Mutational analysis of a minibinder designed against HmoA

The target was the heme-degrading monooxygenase HmoA from Actinomycetes. Its site was a largely helical surface with adjoining loops, addressed here by a 91-residue minibinder. All structures and effects on binding were computed with a model rather than measured.

Target sequence: MALEIALIDVVAGQEEAFEAAYREARRQLTAAGALSIRMTRGIETPTRFVLLVEWDSVETHEAFRAGEGFPIWRGLIGPHFANAPHVEHFNDVEG

Starting binder sequence: DEFPRKGEEEVLAALRVLARRLGVDEADLERKFRLMGAGYTENYLYRYAEARSPEEKRELRRAFREYYRALGREFARALRFVARKERRRNR

Here is the predicted structure of the unmutated complex.
């Protein structure tokens, strides 16, 4: 299992439109095999969001990026980005 | 440096070179690339036209270039993934 973290800064004033776009776009992640999806909005900085997606492997996420769902996903949420998102993957720390 | 879409075109040009080397369909690449960036670019162009200070315009240009540079890296990974997967299936 690999946890994807995406830090997303949204253009000020577009937060609610971003959230609506996410609600439409998230089915592309589930169709691609995402095991769980959480989108979170900053409390201290409401224009900042963190997306958390569990994948069975980094390769499954890369397959999503190479498929037809990714352009749809990014085409819906990307217009609201203030800058390039920061994306990394993490393993569980056991114990 | 007043061409507002320069970063987009530069990244696409580089991706086309990579696609040719890897044997990946360039028309499909361009279609996906344009689809993924169209809304962002439209939003950027609107904000750029509305900006009233040189500092605001510089920041928008910087963000635009960074957005497309990051998108280009994502696409390059996807192209290599596809090419690697195709080679494994044809062995």
């Amino acid at each position: 299992m690999a946890l994807e973290i995406a830090l997303i800064d949204v253009v000020a004033g577009q937060e609610e439109a971003f959230e609506a776009a996410y609600r439409e776009a998230r089915r592309q992640l589930t169709a691609a095999g995402a095991l769980s999806i959480r989108m979170t909005r900053g409390i201290e900085t409401p224009t900042r969001f963190v997306l958390l997606v569990e994948w069975d492997s980094v390769e499954t996420h890369e397959a999503f990026r190479a498929g037809e769902g990714f352009p749809i996903w990014r085409g819906l949420i990307g217009p609201h980005f203030a800058n390039a998102p920061h994306v990394e993957h993490f393993n569980d720390v056991e114990g | 440096d007043e061409f507002p879409r320069k970063g987009e075109e530069e990244v696409l040009a580089a991706l086309r070179v990579l696609a040719r080397r890897l044997g990946v369909d360039e028309a499909d690449l361009e279609r996906k690339f344009r689809l993924m960036g169209a809304g962002y670019t439209e939003n950027y162009l609107y904000r750029y036209a509305e900006a009233r200070s040189p500092e605001e315009k510089r920041e928008l240009r910087r963000a635009f270039r960074e957005y497309y540079r990051a998108l280009g890296r994502e696409f390059a990974r996807a192209l290599r993934f596809v090419a690697r997967k195709e080679r494994r299936r044809n062995r």

Two binder helices formed the starting interface. On helix 2, R31 and K32 made salt bridges with target E68, while K32, L35 and M36 gathered around target P71. Further along, Y40 lay against target G78 and F81, N43 hydrogen-bonded to target Q14, and R47 rested on target V11. On helix 3, Y67 met target F81, A78 and F81 covered target A66, and E74, R77 and R88 paired with target R74, E62 and E59, respectively. Each mutant was made from the best design so far, the incumbent, and compared with it. Residues belong to the binder unless marked as the target's.

L71K, in helix 3, was expected to be a much weaker binder than the starting design. The leucine had only grazed target R74, and the mutant could not be placed reliably on the target. Lysine may have brought an unwelcome positive charge near that arginine, or disturbed hydrophobic packing within the binder.

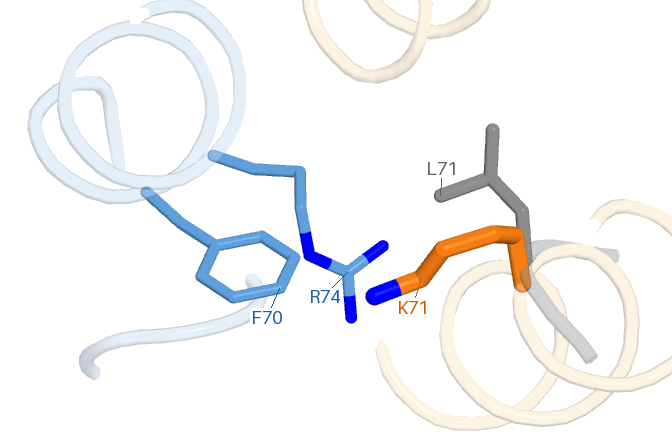
L71K with target F70 and R74, showing the old side chain in gray, the new one in orange and target residues in blue. Only one of the repeated predictions is pictured each time, with dashes for its possible hydrogen bonds; only those that persist from model to model count as bonds in the text.

E74S, also in helix 3, was expected to be a stronger binder and became the incumbent. The glutamate's salt bridge with target R74 gave way to light contacts between serine and target R65 and F70. That ion pair was evidently dispensable in this background, perhaps because its attraction was offset by the cost of stripping water from the charged groups.

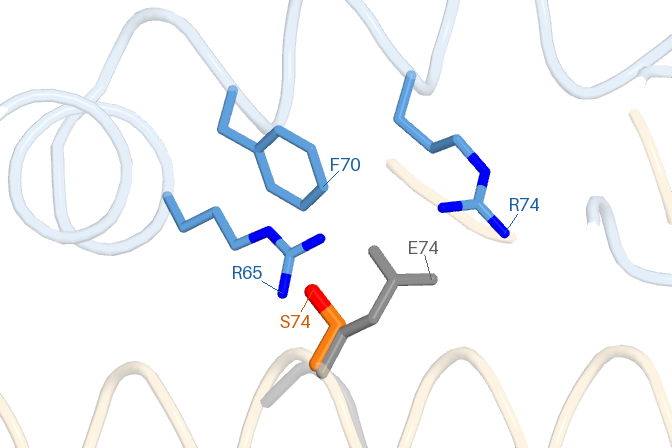
E74S with target R65, F70 and R74.

Adding A70L to the new incumbent gave what was expected to be a far weaker binder. The helix 3 alanine had lightly touched A84 in a target loop, and with leucine no dependable complex emerged. A branched side chain may have been too large for a space that accommodated a methyl group.

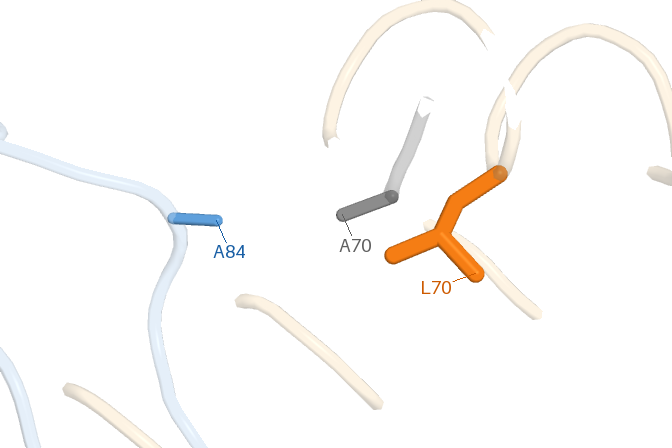
A70L beside target A84.

The triple mutant M36H/R47Q/Y67F was expected to be a much weaker binder. M36 had packed against target F70, P71 and R74, R47 against target V11, and Y67 against target F81. The mutant's placement was uncertain. A rigid, polar histidine plausibly suited the phenylalanine and proline patch less well than flexible methionine, but its effect could not be separated from the other two.

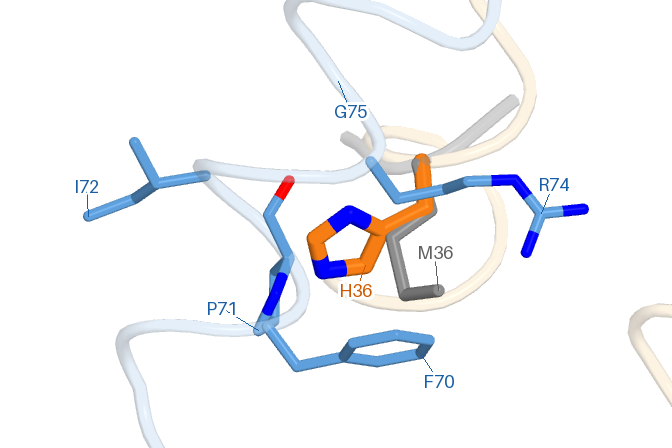
M36H with target F70, P71, I72, R74 and G75.

For K32M/R77E/V82W, the expectation was a far weaker binder. The mutations removed the charge that paired K32 with target E68, reversed the one that paired R77 with target E62, and put a large indole where V82 had just reached target A66. No reliable arrangement was found, and either lost charge complementarity or crowding could have been responsible.

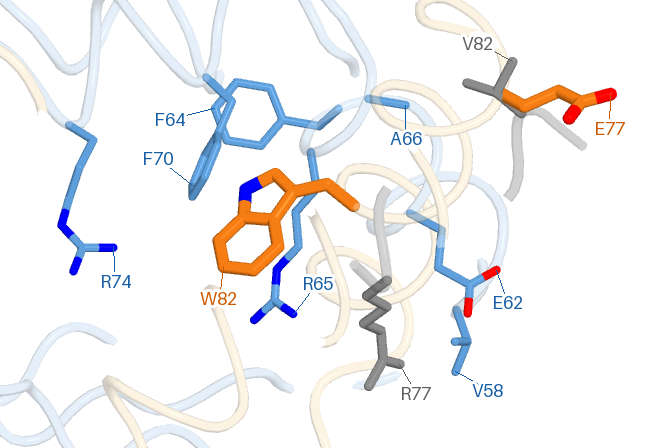
V82W and R77E with nearby target residues, including E62, R65 and A66.

A78W alone was expected to be a much weaker binder. The helix 3 alanine had sat directly against target A66, whereas the tryptophan mutant had no well-defined position on the target. Facing alanines let helices approach closely, so the bulky ring probably obstructed that approach.

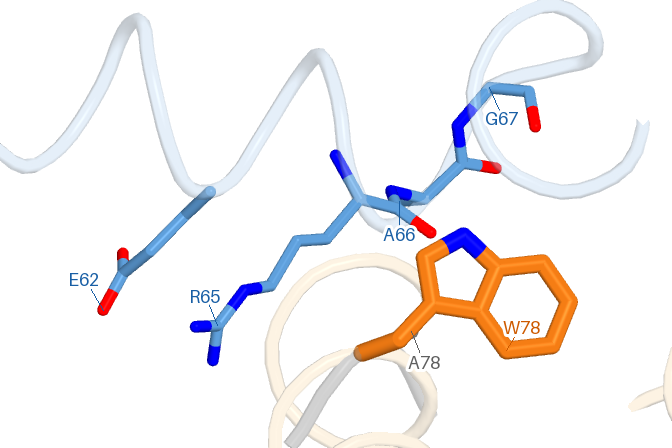
A78W with target E62, R65, A66 and G67.

A63L/A70K/A78R replaced three helix 3 alanines and was expected to yield a far weaker binder. A63 and A70 had skimmed target A82 and A84, respectively, and A78 had rested on target A66. The mutant could not be docked with confidence. No one mutation was isolated, but the result agreed with the single substitutions at 70 and 78 in suggesting little room for long side chains.

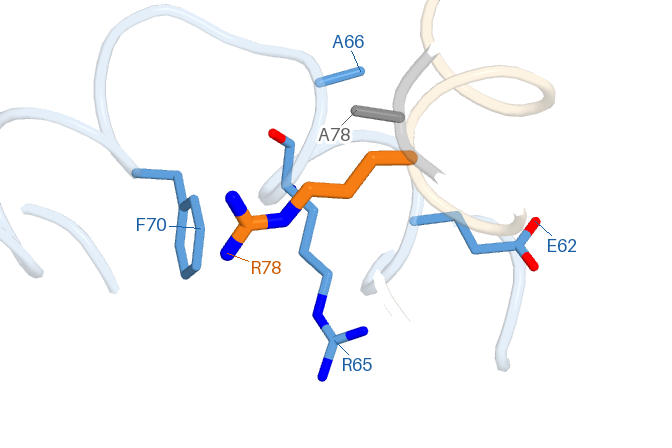
A78R with target E62, R65, A66 and F70.

With L35M in helix 2, the design was expected to be a stronger binder, and the mutation was carried forward alongside E74S. Both leucine and methionine packed against target P71, so no new partner accounted for the gain. The unbranched, more flexible methionine may have fitted the proline ring better while keeping the contact hydrophobic.

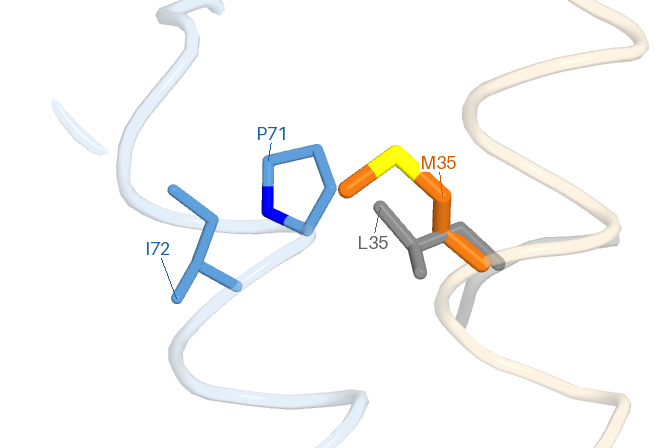
L35M with target P71 and I72.

K32H/E55R/S74E was expected to be a much weaker binder than this incumbent. K32 had formed a salt bridge with target E68 and leaned on target P71, but histidine kept only a faint contact with the former. Position 55 made no persistent target contact in either form. E74 regained its bridge to target R74, N43 gained a hydrogen bond to the backbone of target P79, R88 paired with target E59, and D28 no longer lay near the like charge of target E68. These apparently helpful changes did not compensate, making the loss of K32 a plausible, though not isolated, cause.

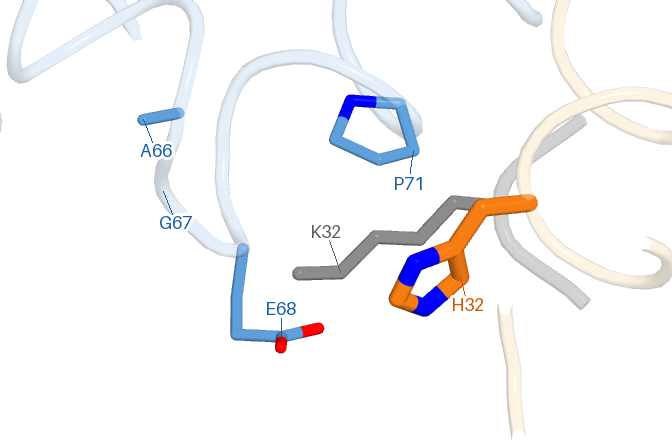
K32H with target A66, G67, E68 and P71.

The single mutation K32A was expected to produce a far weaker binder. Alanine had neither the charge to pair with target E68 nor the long hydrocarbon stem that had lain against target P71, and no convincing complex was obtained. This pointed to the lysine itself as important, without distinguishing between its two roles.

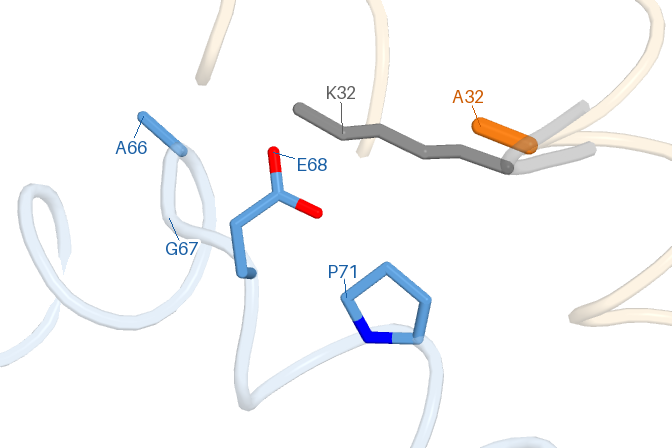
K32A with target A66, G67, E68 and P71.

On its own, R77E was expected to be a much weaker binder. In the incumbent, R77 packed against target E62 while lying near the positive charge of target R65. Glutamate might have relieved that repulsion, yet the mutant's binding mode was unresolved. Placing a carboxylate beside target E62 probably cost more than any attraction to the arginine returned.

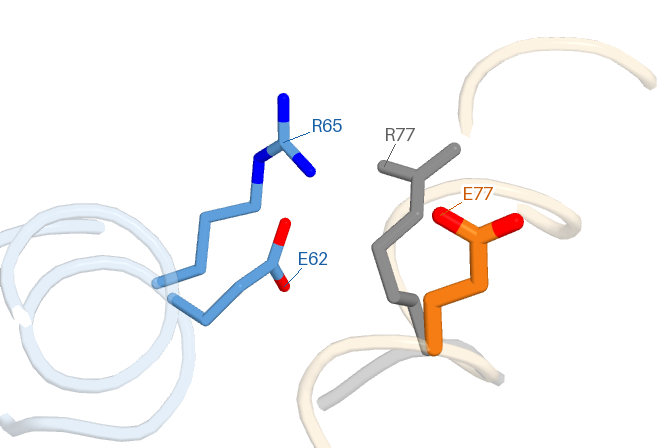
R77E with target E62 and R65.

Combining Y40F/N43D/L71M gave a design expected to be a far weaker binder. Previously, Y40 had brushed target G78, P79 and F81, N43 had hydrogen-bonded to target Q14, and L71 had grazed target R74. The mutant docked differently, with F40 on target P71 and D43 lacking a steady partner. M71 packed against target G75 and P79 and formed a backbone-to-backbone hydrogen bond with that glycine. These contacts belonged to a less favorable arrangement, for which no single mutation could be blamed.

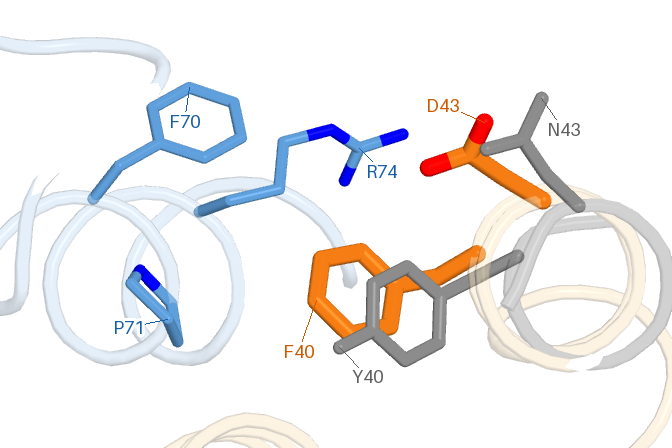
Y40F and N43D with target F70, P71 and R74.

Y40S, in helix 2, was expected to be a much weaker binder. The tyrosine's contacts with target G78, P79 and F81 had been slight, yet the serine mutant could not be positioned reliably. Those contacts alone did not explain so large an effect, although the ring may also have supported neighboring binder side chains.

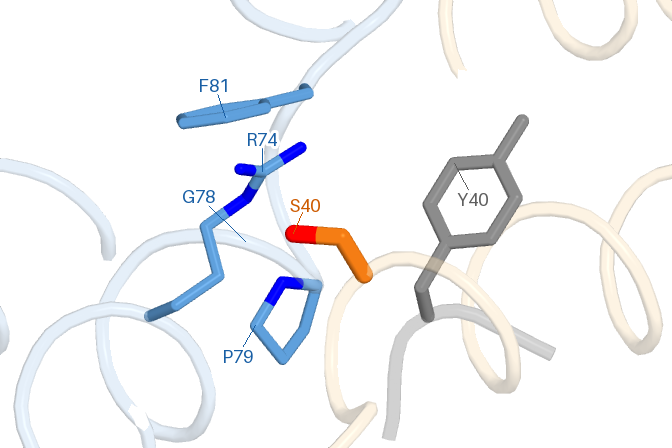
Y40S with target R74, G78, P79 and F81.

A far weaker binder was expected from L29M/M35L/F75I. Positions 29 and 75 had no lasting target contact before or after, but the binder adopted a different orientation, in which the restored L35 lacked methionine's contact with target P71. Leucine had made that contact in earlier designs, so the reversion seemed an insufficient explanation. Altered packing within the binder at 29 or 75 may have contributed.

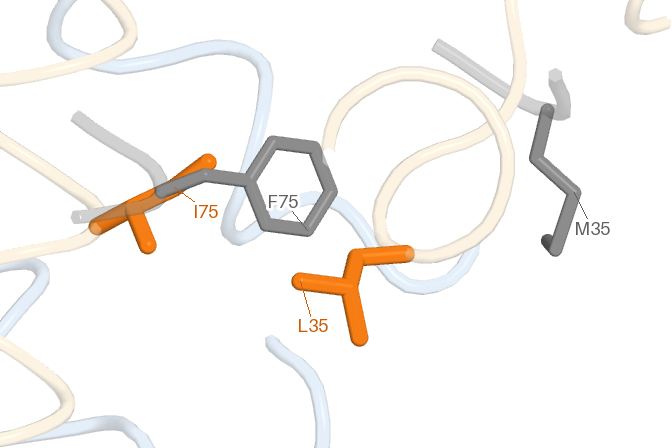
M35L and F75I, with no target residue near enough to be drawn.

K32D/E66Q/R77Q was expected to be a much weaker binder. Aspartate put a negative charge where K32 had paired with target E68, while glutamines replaced E66, which had skimmed target A84, and R77, which had lain against target E62. No trustworthy complex resulted. Repulsion at position 32 was a reasonable suspect, consistent with the other replacements of that lysine, but was not tested separately.

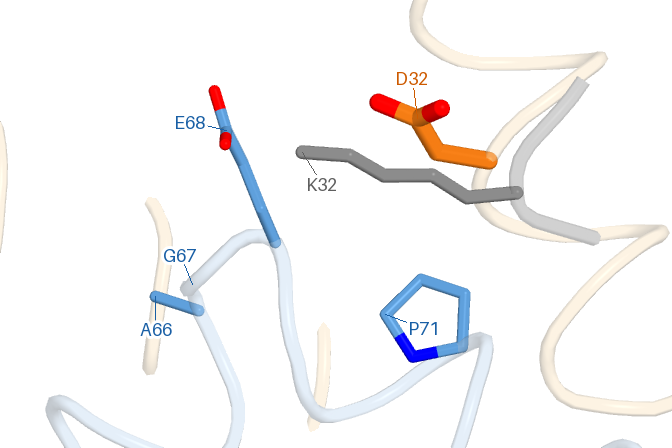
K32D with target A66, G67, E68 and P71.

The M35I/N43R/F81K mutant was expected to be a far weaker binder. M35 had contacted target P71, N43 had hydrogen-bonded to target Q14, and the binder's F81 had spread across target E59, E62, A63 and A66. The mutant's placement was unreliable. Lysine may have been a poor substitute for that broad aromatic surface despite the nearby acids, though branching at 35 or bulk at 43 could also have mattered.

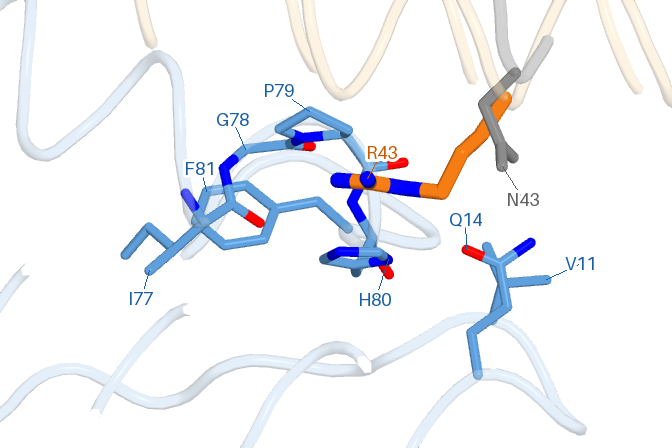
N43R with nearby target residues, including V11, Q14 and P79.

M36Q/R47A/Y67F was expected to make a much weaker binder. It altered the side chains lying against target F70, P71 and R74 (M36), target V11 (R47), and target R74 and F81 (Y67), and left no clear binding mode. Both mutants at these three positions made 36 more polar, shortened 47 and removed the hydroxyl at 67, so the individual contributions remained unknown.

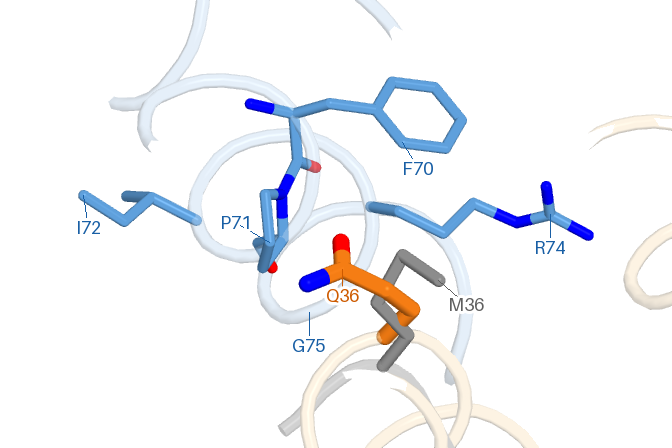
M36Q with target F70, P71, I72, R74 and G75.

S74E/F75L/R91Q was expected to be a stronger binder and replaced the incumbent. Where serine had lightly touched target R65 and F70, glutamate packed on target F70 and restored the salt bridge with target R74. R84 also gained a bridge to target E62. Neither position 75 in helix 3 nor the terminal position 91 contacted the target steadily, before or after. Because serine had earlier outperformed glutamate, the value of E74 may have depended on its surroundings, or the gain may have come from the other two mutations.

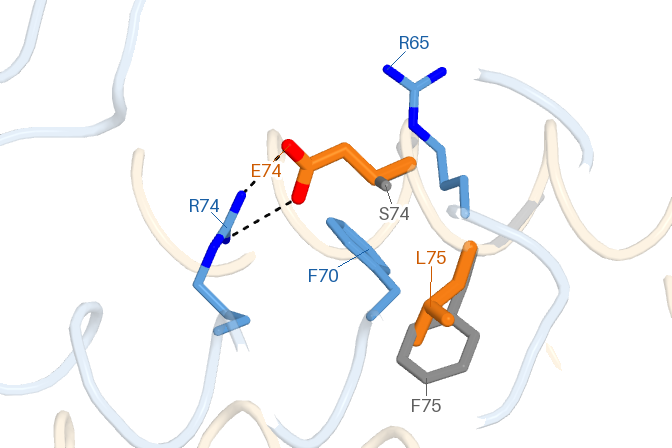
S74E and F75L with target R65, F70 and R74.

This mutant was the best design overall. It was expected to be a far stronger binder than the starting design, and its interface was predicted with confidence. With position 74 back to glutamate, its net mutations were L35M/F75L/R91Q.

Final binder sequence: DEFPRKGEEEVLAALRVLARRLGVDEADLERKFRMMGAGYTENYLYRYAEARSPEEKRELRRAFREYYRALGRELARALRFVARKERRRNQ

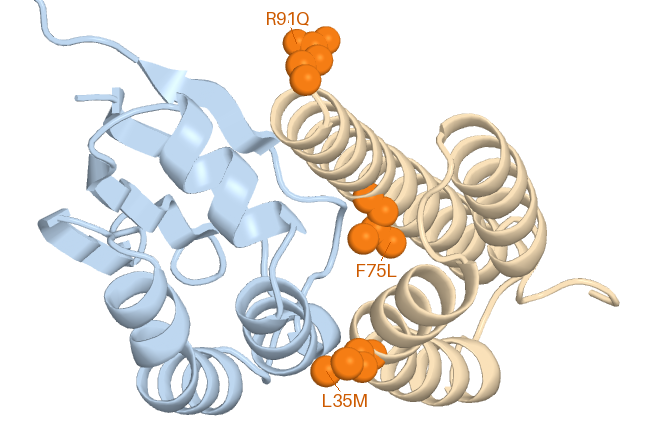
The final complex, with the target in pale blue, the binder in pale orange and side chains that differ from the start as orange spheres.

Taken together, the predictions favored a helix 2 that enclosed target P71 with long, flexible side chains: lysine at 32, which also paired with target E68, and methionine at 35 and 36. They favored tyrosine over serine at 40, near target G78 and F81. On helix 3, they favored small residues at 70 and 78, opposite target A84 and A66, leucine over lysine at 71, and arginine over glutamate at 77. Position 74 accepted serine or glutamate. Support for M36, the hydrogen-bonding N43, R47 and the aromatic Y67 and F81 came only from contacts and combined mutations, while the basic R31, R84, K85 and R88 matched target E68, E62 and E59 in the final model but were never mutated. The changes most clearly disfavored were removing K32 or the ring at 40, adding bulk at 70 or 78, introducing a positive charge at 71, and reversing the charge at 77.